The target was a bacterial DUF2442 domain-containing protein.

Target sequence: MVYFVVRTEITNISNHGVWLLSNDRELFLSYDDFPWFRDAPVGKILKVEEPTPDHFYWPDLDVDIGIETIEHPERFPLKFK

Starting antibody Fv: VH: QVQLQQSDAELVKPGASVKISCKASGYTFTISGIHWAKQKPEQGLEWIGYIDFITGEIKYNEKFKGKATLTADKSSSTAYMQLNSLTSEDSAVYFCKRPVPHHWGQGTTLTVSS VL: DIQMTQSPASLSVSVGETVTITCRASENINGYLAWYQQKQGKSPQLLVYAANKLADGVPSRFSGSGSGTQYSLKINSLQSEDFGSYYCQHHYTVALTFGGGTRLEIK

Predicted complex (target, then binder):
């Protein structure tokens, strides 16, 4: 049997941030830590891919983020505007 | 869209060192790190290593340990690769690329000639 | 490291023909495979990622397929601009590896 690749998708968008499901983990990206989502169109936020395991890409926002940054944003403040 | 701009072509003598740069620029971008690859004339692509801008992790292809040294300047969004003890076997085009498959630098040609 | 075996190494074909290029990974890469086209003197350009997803702007005559260790790139009705080199690459682990390449030449 072919092994299934776990889906990557946005499960919720709220006034506080964005929820991302990857490999049975639900990850939260707050607007405070990931500010480019705050004013982005919903359609662009929803279009997320995981082209490399634990690495996420939003093609219409031109953002790539590794899982360490999502899980530990306090240790790895973003340096790009 | 993020653009990866590499430094200009280099012509160097054997035994020297060279430092190639890869600058990330664009309107809105977050780049987790940079991969480097080598392509000799009329040959395939060979992975050299990876440096993560955010975590600081560095990983090398064993073949290039001691040959290549990866560094980054977070404030300028620039990755660097230094190649040491150059020989004619190091003559190649060197590419930087994002962790995602979508974006590559334009390449930097290194010619090692006596 | 995961080794990628790409075949054929070269093809000589005519405009309008259909070609298939294959890659085999030494271990399961779970569909994390990209295909690139490279013109002489240029950077590789993404055609397909995640085994079967067409990159933006790539003509629908290109398609990717496969799973596990076996992957293919298919080009239907070749056009003159499709000649060049093609590479597969896994993006399953940090230690990237490339297939040996396929040179596609006009007959």
């Amino acid at each position: 049997m072919v092994y299934f690749v776990v889906r990557t998708e946005i499960t919720n968008i709220s006034n506080h941030g964005v929820w991302l499901l990857s490999n049975d983990r639900e990850l939260f990206l707050s607007y405070d830590d990931f500010p480019w989502f705050r004013d982005a169109p919903v359609g662009k936020i929803l279009k997320v891919e995981e082209p490399t395991p634990d690495h996420f890409y939003w093609p219409d926002l031109d953002v790539d983020i590794g899982i360490e940054t999502i899980e530990h944003p306090e240790r790895f403040p973003l340096k790009f505007k | 869209q993020v653009q990866l701009q590499q430094s200009d072509a280099e012509l160097v003598k054997p035994g020297a060192s060279v430092k190639i740069s890869c600058k990330a620029s664009g309107y809105t971008f977050t780049i987790s790190g940079i991969h480097w690859a080598k392509q000799k004339p009329e040959q395939g692509l060979e992975w050299i290593g990876y440096i993560d801008f955010i975590t600081g992790e560095i990983k090398y292809n064993e073949k290039f340990k001691g040959k290549a040294t990866l560094t980054a300047d977070k404030s300028s969004s620039t990755a660097y690769m230094q190649l040491n003890s150059l020989t004619s076997e190091d003559s190649a085009v060197y590419f930087c690329k994002r962790p995602v498959p979508h974006h590559w630098g334009q390449g930097t040609t290194l010619t090692v000639s006596s | 490291d995961i080794q990628m075996t790409q075949s054929p190494a070269s093809l000589s074909v005519s405009v309008g023909e259909t070609v298939t290029i294959t890659c085999r990974a030494s271990e399961n890469i779970n569909g994390y495979l990209a295909w690139y086209q490279q013109k002489q003197g240029k950077s590789p350009q993404l055609l397909v990622y995640a085994a079967n997803k067409l990159a933006d702007g790539v003509p629908s005559r290109f398609s990717g397929s496969g799973s596990g260790t076996q992957y293919s790139l298919k080009i239907n009705s070749l056009q003159s601009e499709d000649f060049g080199s093609y590479y597969c690459q896994h993006h399953y682990t940090v230690a990237l590896t490339f297939g040996g390449g396929t040179r596609l030449e006009i007959k």

Every verdict on binding here rests on computed structures, with nothing measured experimentally.

## Round 1: light-chain Y49F

The light-chain framework mutation Y49F (numbering runs sequentially along each chain) was predicted to be deleterious. Tyr49 had rested against target Glu49 and hydrogen-bonded to it. Phenylalanine lacks the necessary hydroxyl, a plausible cause, although the mutant could not be placed reliably on the target. The starting Fv remained the working design.

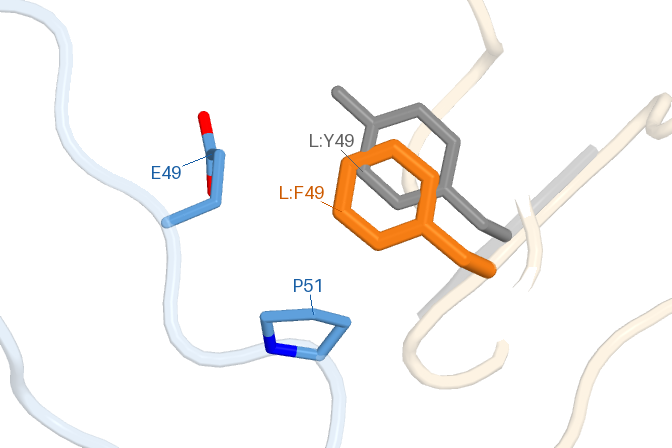
Light-chain Y49F beside target Glu49 and Pro51, with the old side chain gray, the new one orange and target residues blue. Throughout, dashed lines are the polar contacts of just the one model drawn; the text goes by what most predictions agree on, which may be fewer bonds.

## Round 2: heavy-chain T55L

Heavy-chain T55L, in CDR-H2, underperformed in silico and was dropped. Thr55 had touched target Phe76. Leucine might seem a natural partner for that ring, but the modelled complex was too uncertain to explain the result.

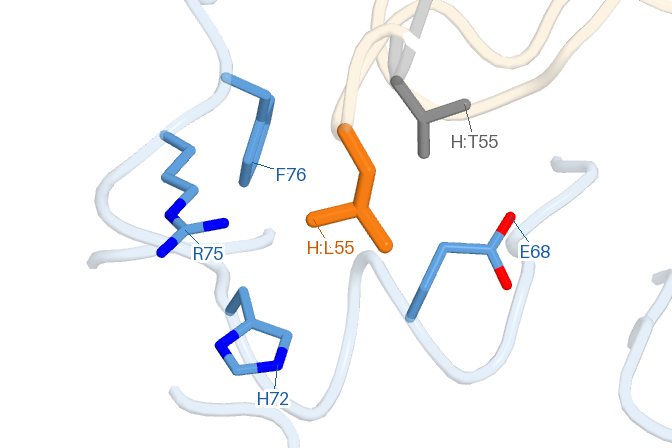
Heavy-chain T55L with target Glu68, His72, Arg75 and Phe76.

## Round 3: heavy-chain P99I

Predicted binding improved with heavy-chain P99I, in CDR-H3, and the mutation was kept. Pro99 had contacted target His55, whereas isoleucine reached Thr52 as well. Its branched side chain may have filled this spot better, or removing proline may have freed the loop. Heavy-chain Thr30 also gained contact with target Val63, while light-chain Tyr49 lost its hold on target Glu49.

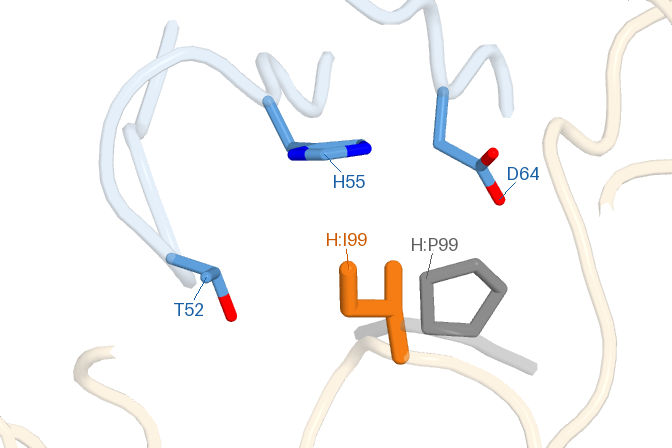
Heavy-chain P99I with target Thr52, His55 and Asp64.

## Round 4: CDR-H1, H2 and L1

Heavy-chain F29W, S32D and I54L with light-chain Y32W made the Fv far less likely to bind, by the model, and were discarded. Heavy-chain Ser32 had hydrogen-bonded to target Asp64, so aspartate may have introduced charge repulsion. However, the other mutations altered residues lying against target Trp36, Phe76 and Pro51 to Pro53. With no dependable structure and no mutation tested alone, the cause stayed open.

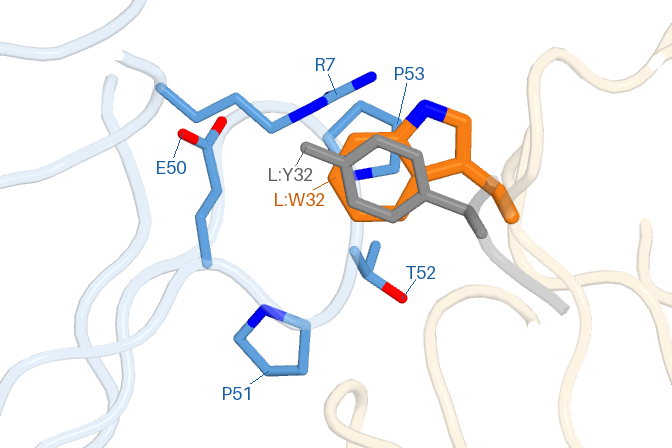
Light-chain Y32W with target Arg7 and Glu50 to Pro53.

## Round 5: light-chain H91S

Light-chain H91S, in CDR-L3, outperformed the working design in silico and was adopted. Serine preserved the hydrogen bonds to target Thr52 and the Pro51 backbone, and also nestled against Thr52. The smaller side chain probably allowed a closer fit. The Fv shifted, bringing heavy-chain Thr28 against target Trp36, Leu61 and Asp62.

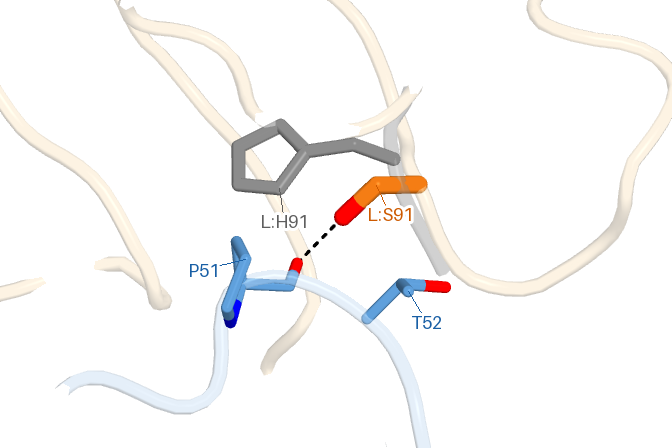
Light-chain H91S with target Pro51 and Thr52.

## Round 6: CDR-H2, H3, L1 and L2

Heavy-chain I54F and I99F with light-chain Y32F and K53R were computed to be unfavorable and were not kept. The new heavy-chain rings met the same target residues as before. In the shifted complex, however, light-chain Phe32 lacked tyrosine's hydrogen bonds to target Asn23 and Glu50, and light-chain Arg53 lacked lysine's bond to the target Val6 backbone. These losses may have outweighed the salt bridges regained by heavy-chain Arg98.

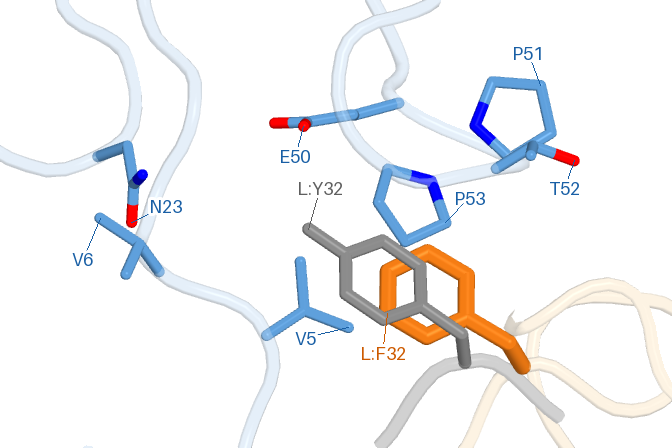
Light-chain Y32F with target Val6, Asn23 and Glu50 to Pro53.

## Round 7: heavy-chain I31W and I99Y

Pairing heavy-chain I31W and I99Y reduced predicted binding, so neither was retained. Ile31, in CDR-H1, had touched target His55, Ile65 and Phe76 and made a backbone hydrogen bond with Asp64. Tryptophan found no lasting contact, perhaps because it was too bulky. Tyr99 still met target Thr52 and His55, but could also have contributed.

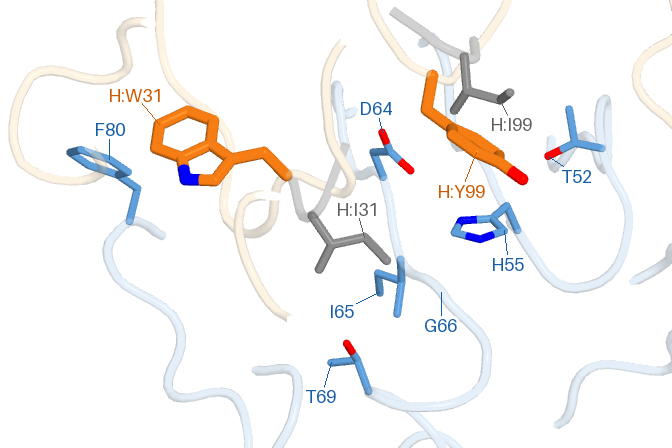
Heavy-chain I31W and I99Y with target Thr52, His55, Asp64 and Ile65.

## Round 8: heavy-chain P101S

Heavy-chain P101S, in CDR-H3, was predicted to be deleterious and was set aside. Proline had lain against target Pro51, while serine met Tyr57 instead. The Fv moved, and heavy-chain Val2 and Thr28 lost contact with target Asp62 and Trp36, respectively. Proline's rigidity may have held the loop in a useful shape.

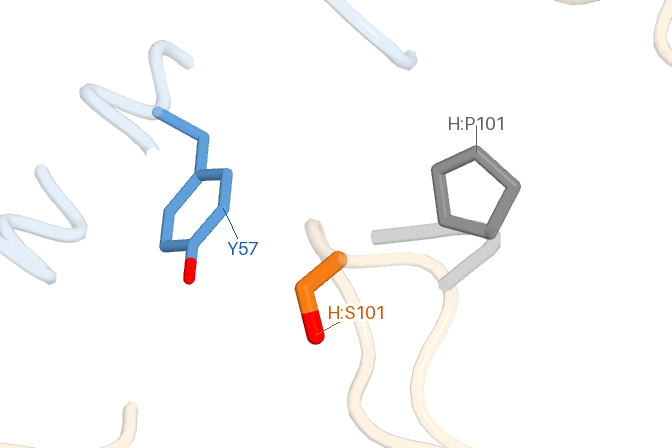
Heavy-chain P101S near target Tyr57, with the old binder laid onto the new pose.

## Round 9: CDR-H1, L1 and L3

Heavy-chain F29Y with light-chain N28Y, V94L and L96I made the Fv more likely to bind, by the model, and all were carried forward. Heavy-chain Tyr29 kept contact with target Trp36 but traded Ile65, Leu78 and its backbone hydrogen bonds for Leu61, Val63 and Phe80, a hydrophobic patch suited to a ring. Light-chain Leu94 reached target Thr52 and His55, which the shorter valine had not. Light-chain Tyr28 and Ile96 made no persistent contact. The new packing was a likely contributor, though no mutation was isolated.

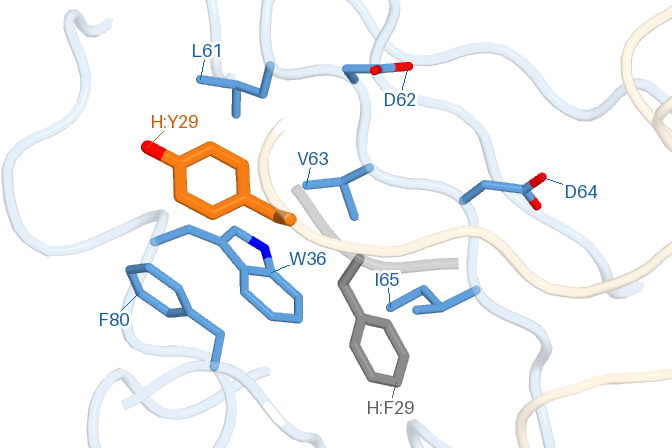
Heavy-chain F29Y with target Trp36, Leu61, Val63 and Phe80.

## Round 10: heavy-chain Y29H, light-chain Y32V

Heavy-chain Y29H with light-chain Y32V underperformed in silico, leaving the working design as it was. Histidine lost contact with target Leu61. Valine only grazed target Pro51, where tyrosine had covered Pro51 to Pro53. Both smaller side chains probably buried less surface.

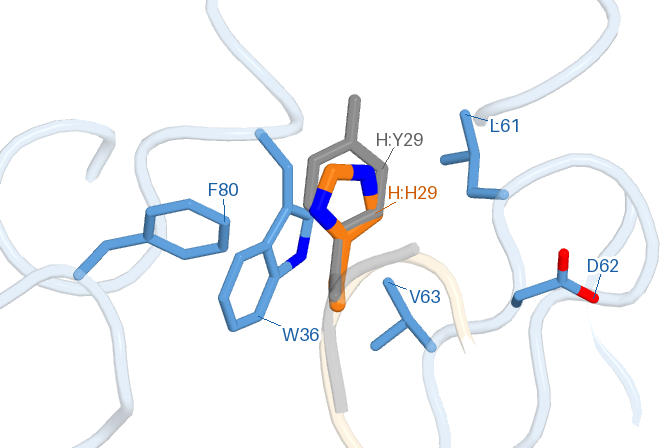
Heavy-chain Y29H with target Trp36, Leu61, Val63 and Phe80.

## Round 11: heavy-chain Y27I, light-chain G31E

Heavy-chain Y27I with light-chain G31E was predicted to be beneficial, and both joined the working design. Tyr27, in CDR-H1, had only brushed target Asp62, and neither new residue held a consistent contact. The backbone of heavy-chain Val2 gained a hydrogen bond to Asp62, suggesting an indirect effect, but the contacts explained little.

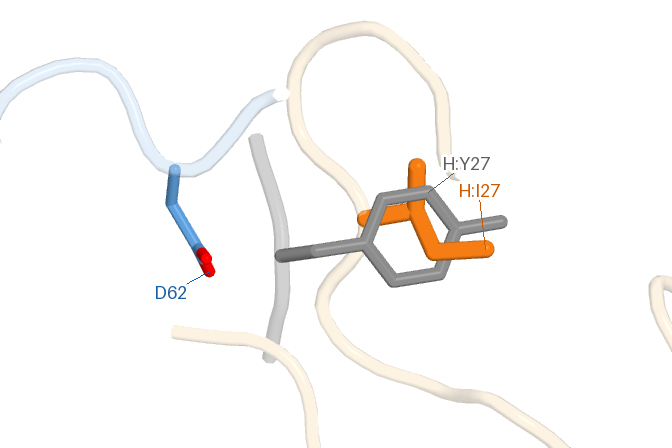
Heavy-chain Y27I near target Asp62.

## Round 12: CDR-H1, H3, L1 and L3

Predicted binding was greatly reduced by heavy-chain Y29S and I99P with light-chain E31G and S91E, and the set was rejected. Heavy-chain Ser29 hydrogen-bonded to the target Leu61 backbone but lost Phe80, while Pro99 gave up target Thr52, His55 and Asp64. Light-chain Glu91 lacked serine's hydrogen bonds to target Pro51 and Thr52. Several anchors seemed to have weakened together.

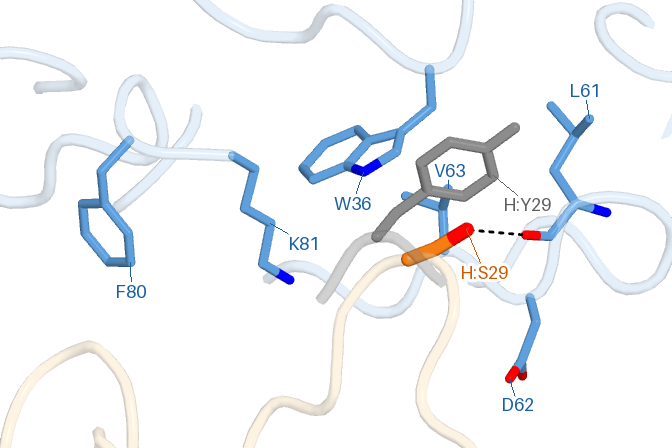
Heavy-chain Y29S with target Trp36, Leu61, Val63 and Phe80.

## Round 13: CDR-H1, H3, L1 and framework

Heavy-chain Y29F and I99T with light-chain Y32F and Y49M were computed to be unfavorable and were dropped. Both phenylalanines preserved the tyrosines' contacts. Heavy-chain Thr99, however, only skimmed the target, and light-chain Met49 touched target Glu49 without hydrogen-bonding. These seemed the likelier costs. New salt bridges from light-chain Glu31 and Lys53 to target Arg7 and Glu49, respectively, did not compensate.

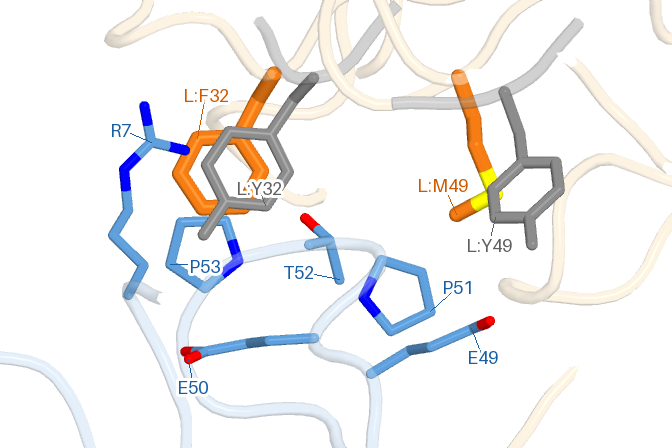
Light-chain Y32F and Y49M with target Arg7 and Glu49 to Pro53.

## Round 14: light-chain S91Y

Light-chain S91Y was predicted to be strongly deleterious, so serine stayed. Tyrosine kept the backbone bond to target Thr52 but leaned on Pro51 instead of hydrogen-bonding to it. Light-chain Tyr49 also lost its bond to target Glu49. The large ring probably could not position its hydroxyl as serine had.

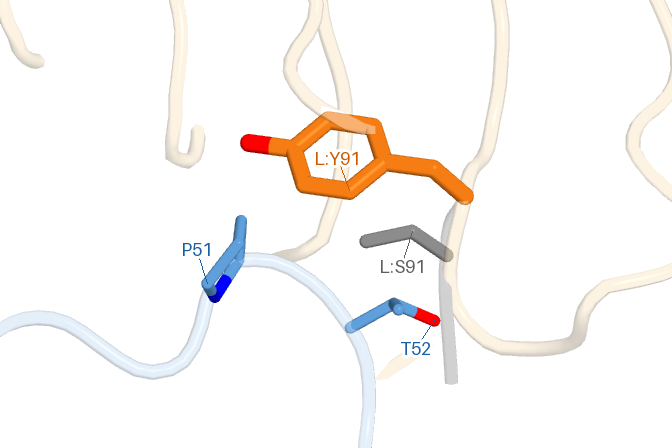
Light-chain S91Y with target Pro51 and Thr52.

## Round 15: CDR-H1, H3 and L3

Heavy-chain Y29F and I99P with light-chain S91H and I96L, all reversions, underperformed by a wide margin in silico and were discarded. Heavy-chain Phe29 lost target Phe80, and Pro99 retained only a faint contact with target Asp64. Light-chain His91 kept serine's hydrogen bonds, and position 96 remained out of contact. Lost packing was a plausible cause, consistent with round 3.

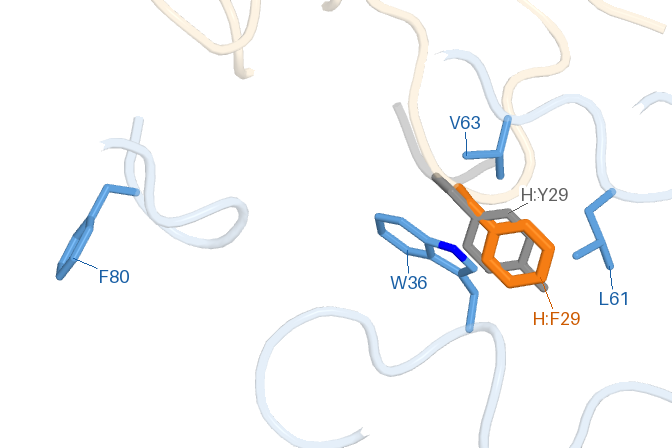
Heavy-chain Y29F with target Trp36, Leu61, Val63 and Phe80.

## Round 16: heavy-chain T30A

Heavy-chain T30A, in CDR-H1, left predicted binding essentially unchanged and was not adopted. Alanine lost threonine's contacts with target Trp36 and Val63 but kept the backbone hydrogen bond with Asp64. The backbone apparently mattered more here than the side chain.

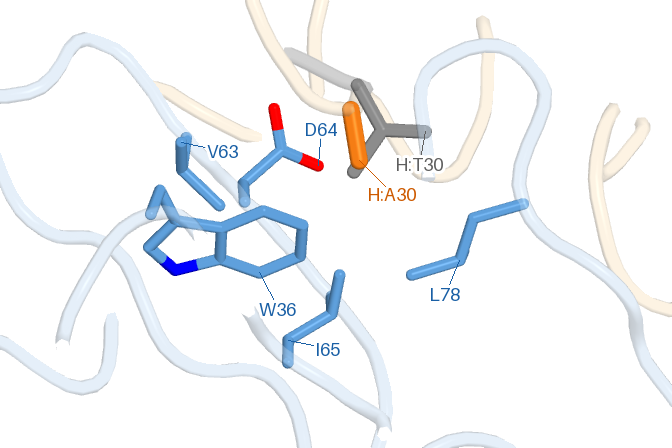
Heavy-chain T30A with target Trp36, Val63 and Asp64.

## The resulting design

The best design came from round 11 and far outperformed the start in silico, with a confidently modelled interface. It carried heavy-chain Y27I, F29Y and P99I, and light-chain N28Y, G31E, H91S, V94L and L96I.

Final sequence: VH: QVQLQQSDAELVKPGASVKISCKASGITYTISGIHWAKQKPEQGLEWIGYIDFITGEIKYNEKFKGKATLTADKSSSTAYMQLNSLTSEDSAVYFCKRIVPHHWGQGTTLTVSS VL: DIQMTQSPASLSVSVGETVTITCRASEYINEYLAWYQQKQGKSPQLLVYAANKLADGVPSRFSGSGSGTQYSLKINSLQSEDFGSYYCQHSYTLAITFGGGTRLEIK

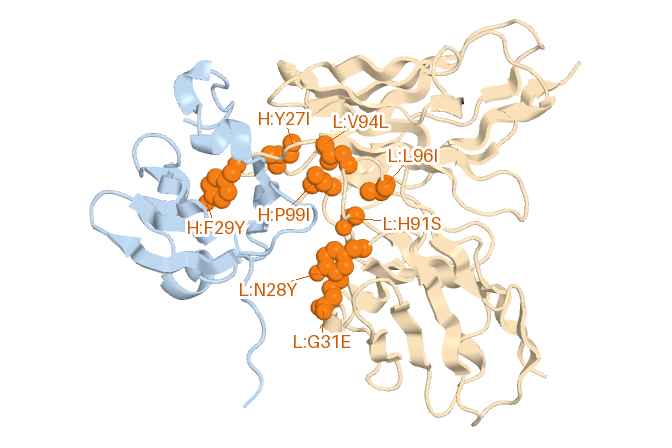
The final complex, with the target pale blue, the binder pale orange and side chains that differ from the start as orange spheres.

The predictions most clearly favored two residues near target Pro51, Thr52 and His55: a branched, hydrophobic isoleucine at heavy-chain 99 and a small, polar serine at light-chain 91. Single mutations also supported keeping light-chain Tyr49, with its hydroxyl, and heavy-chain Thr55 and Pro101.

Combined mutations suggested, less firmly, a large aromatic residue at heavy-chain 29 for the hydrophobic patch around target Trp36, and another at light-chain 32 over target Pro51 to Pro53. The target's acidic Asp62 and Asp64 were met by salt bridges from heavy-chain Arg98, which was never mutated, and Asp64 also by hydrogen bonds from heavy-chain Ser32 and the CDR-H1 backbone.

The predictions argued against bulk at light-chain 91 and proline at heavy-chain 99. More tentatively, they disfavored shrinking the two aromatic anchors, enlarging heavy-chain Ile31 or placing a negative charge beside target Asp64.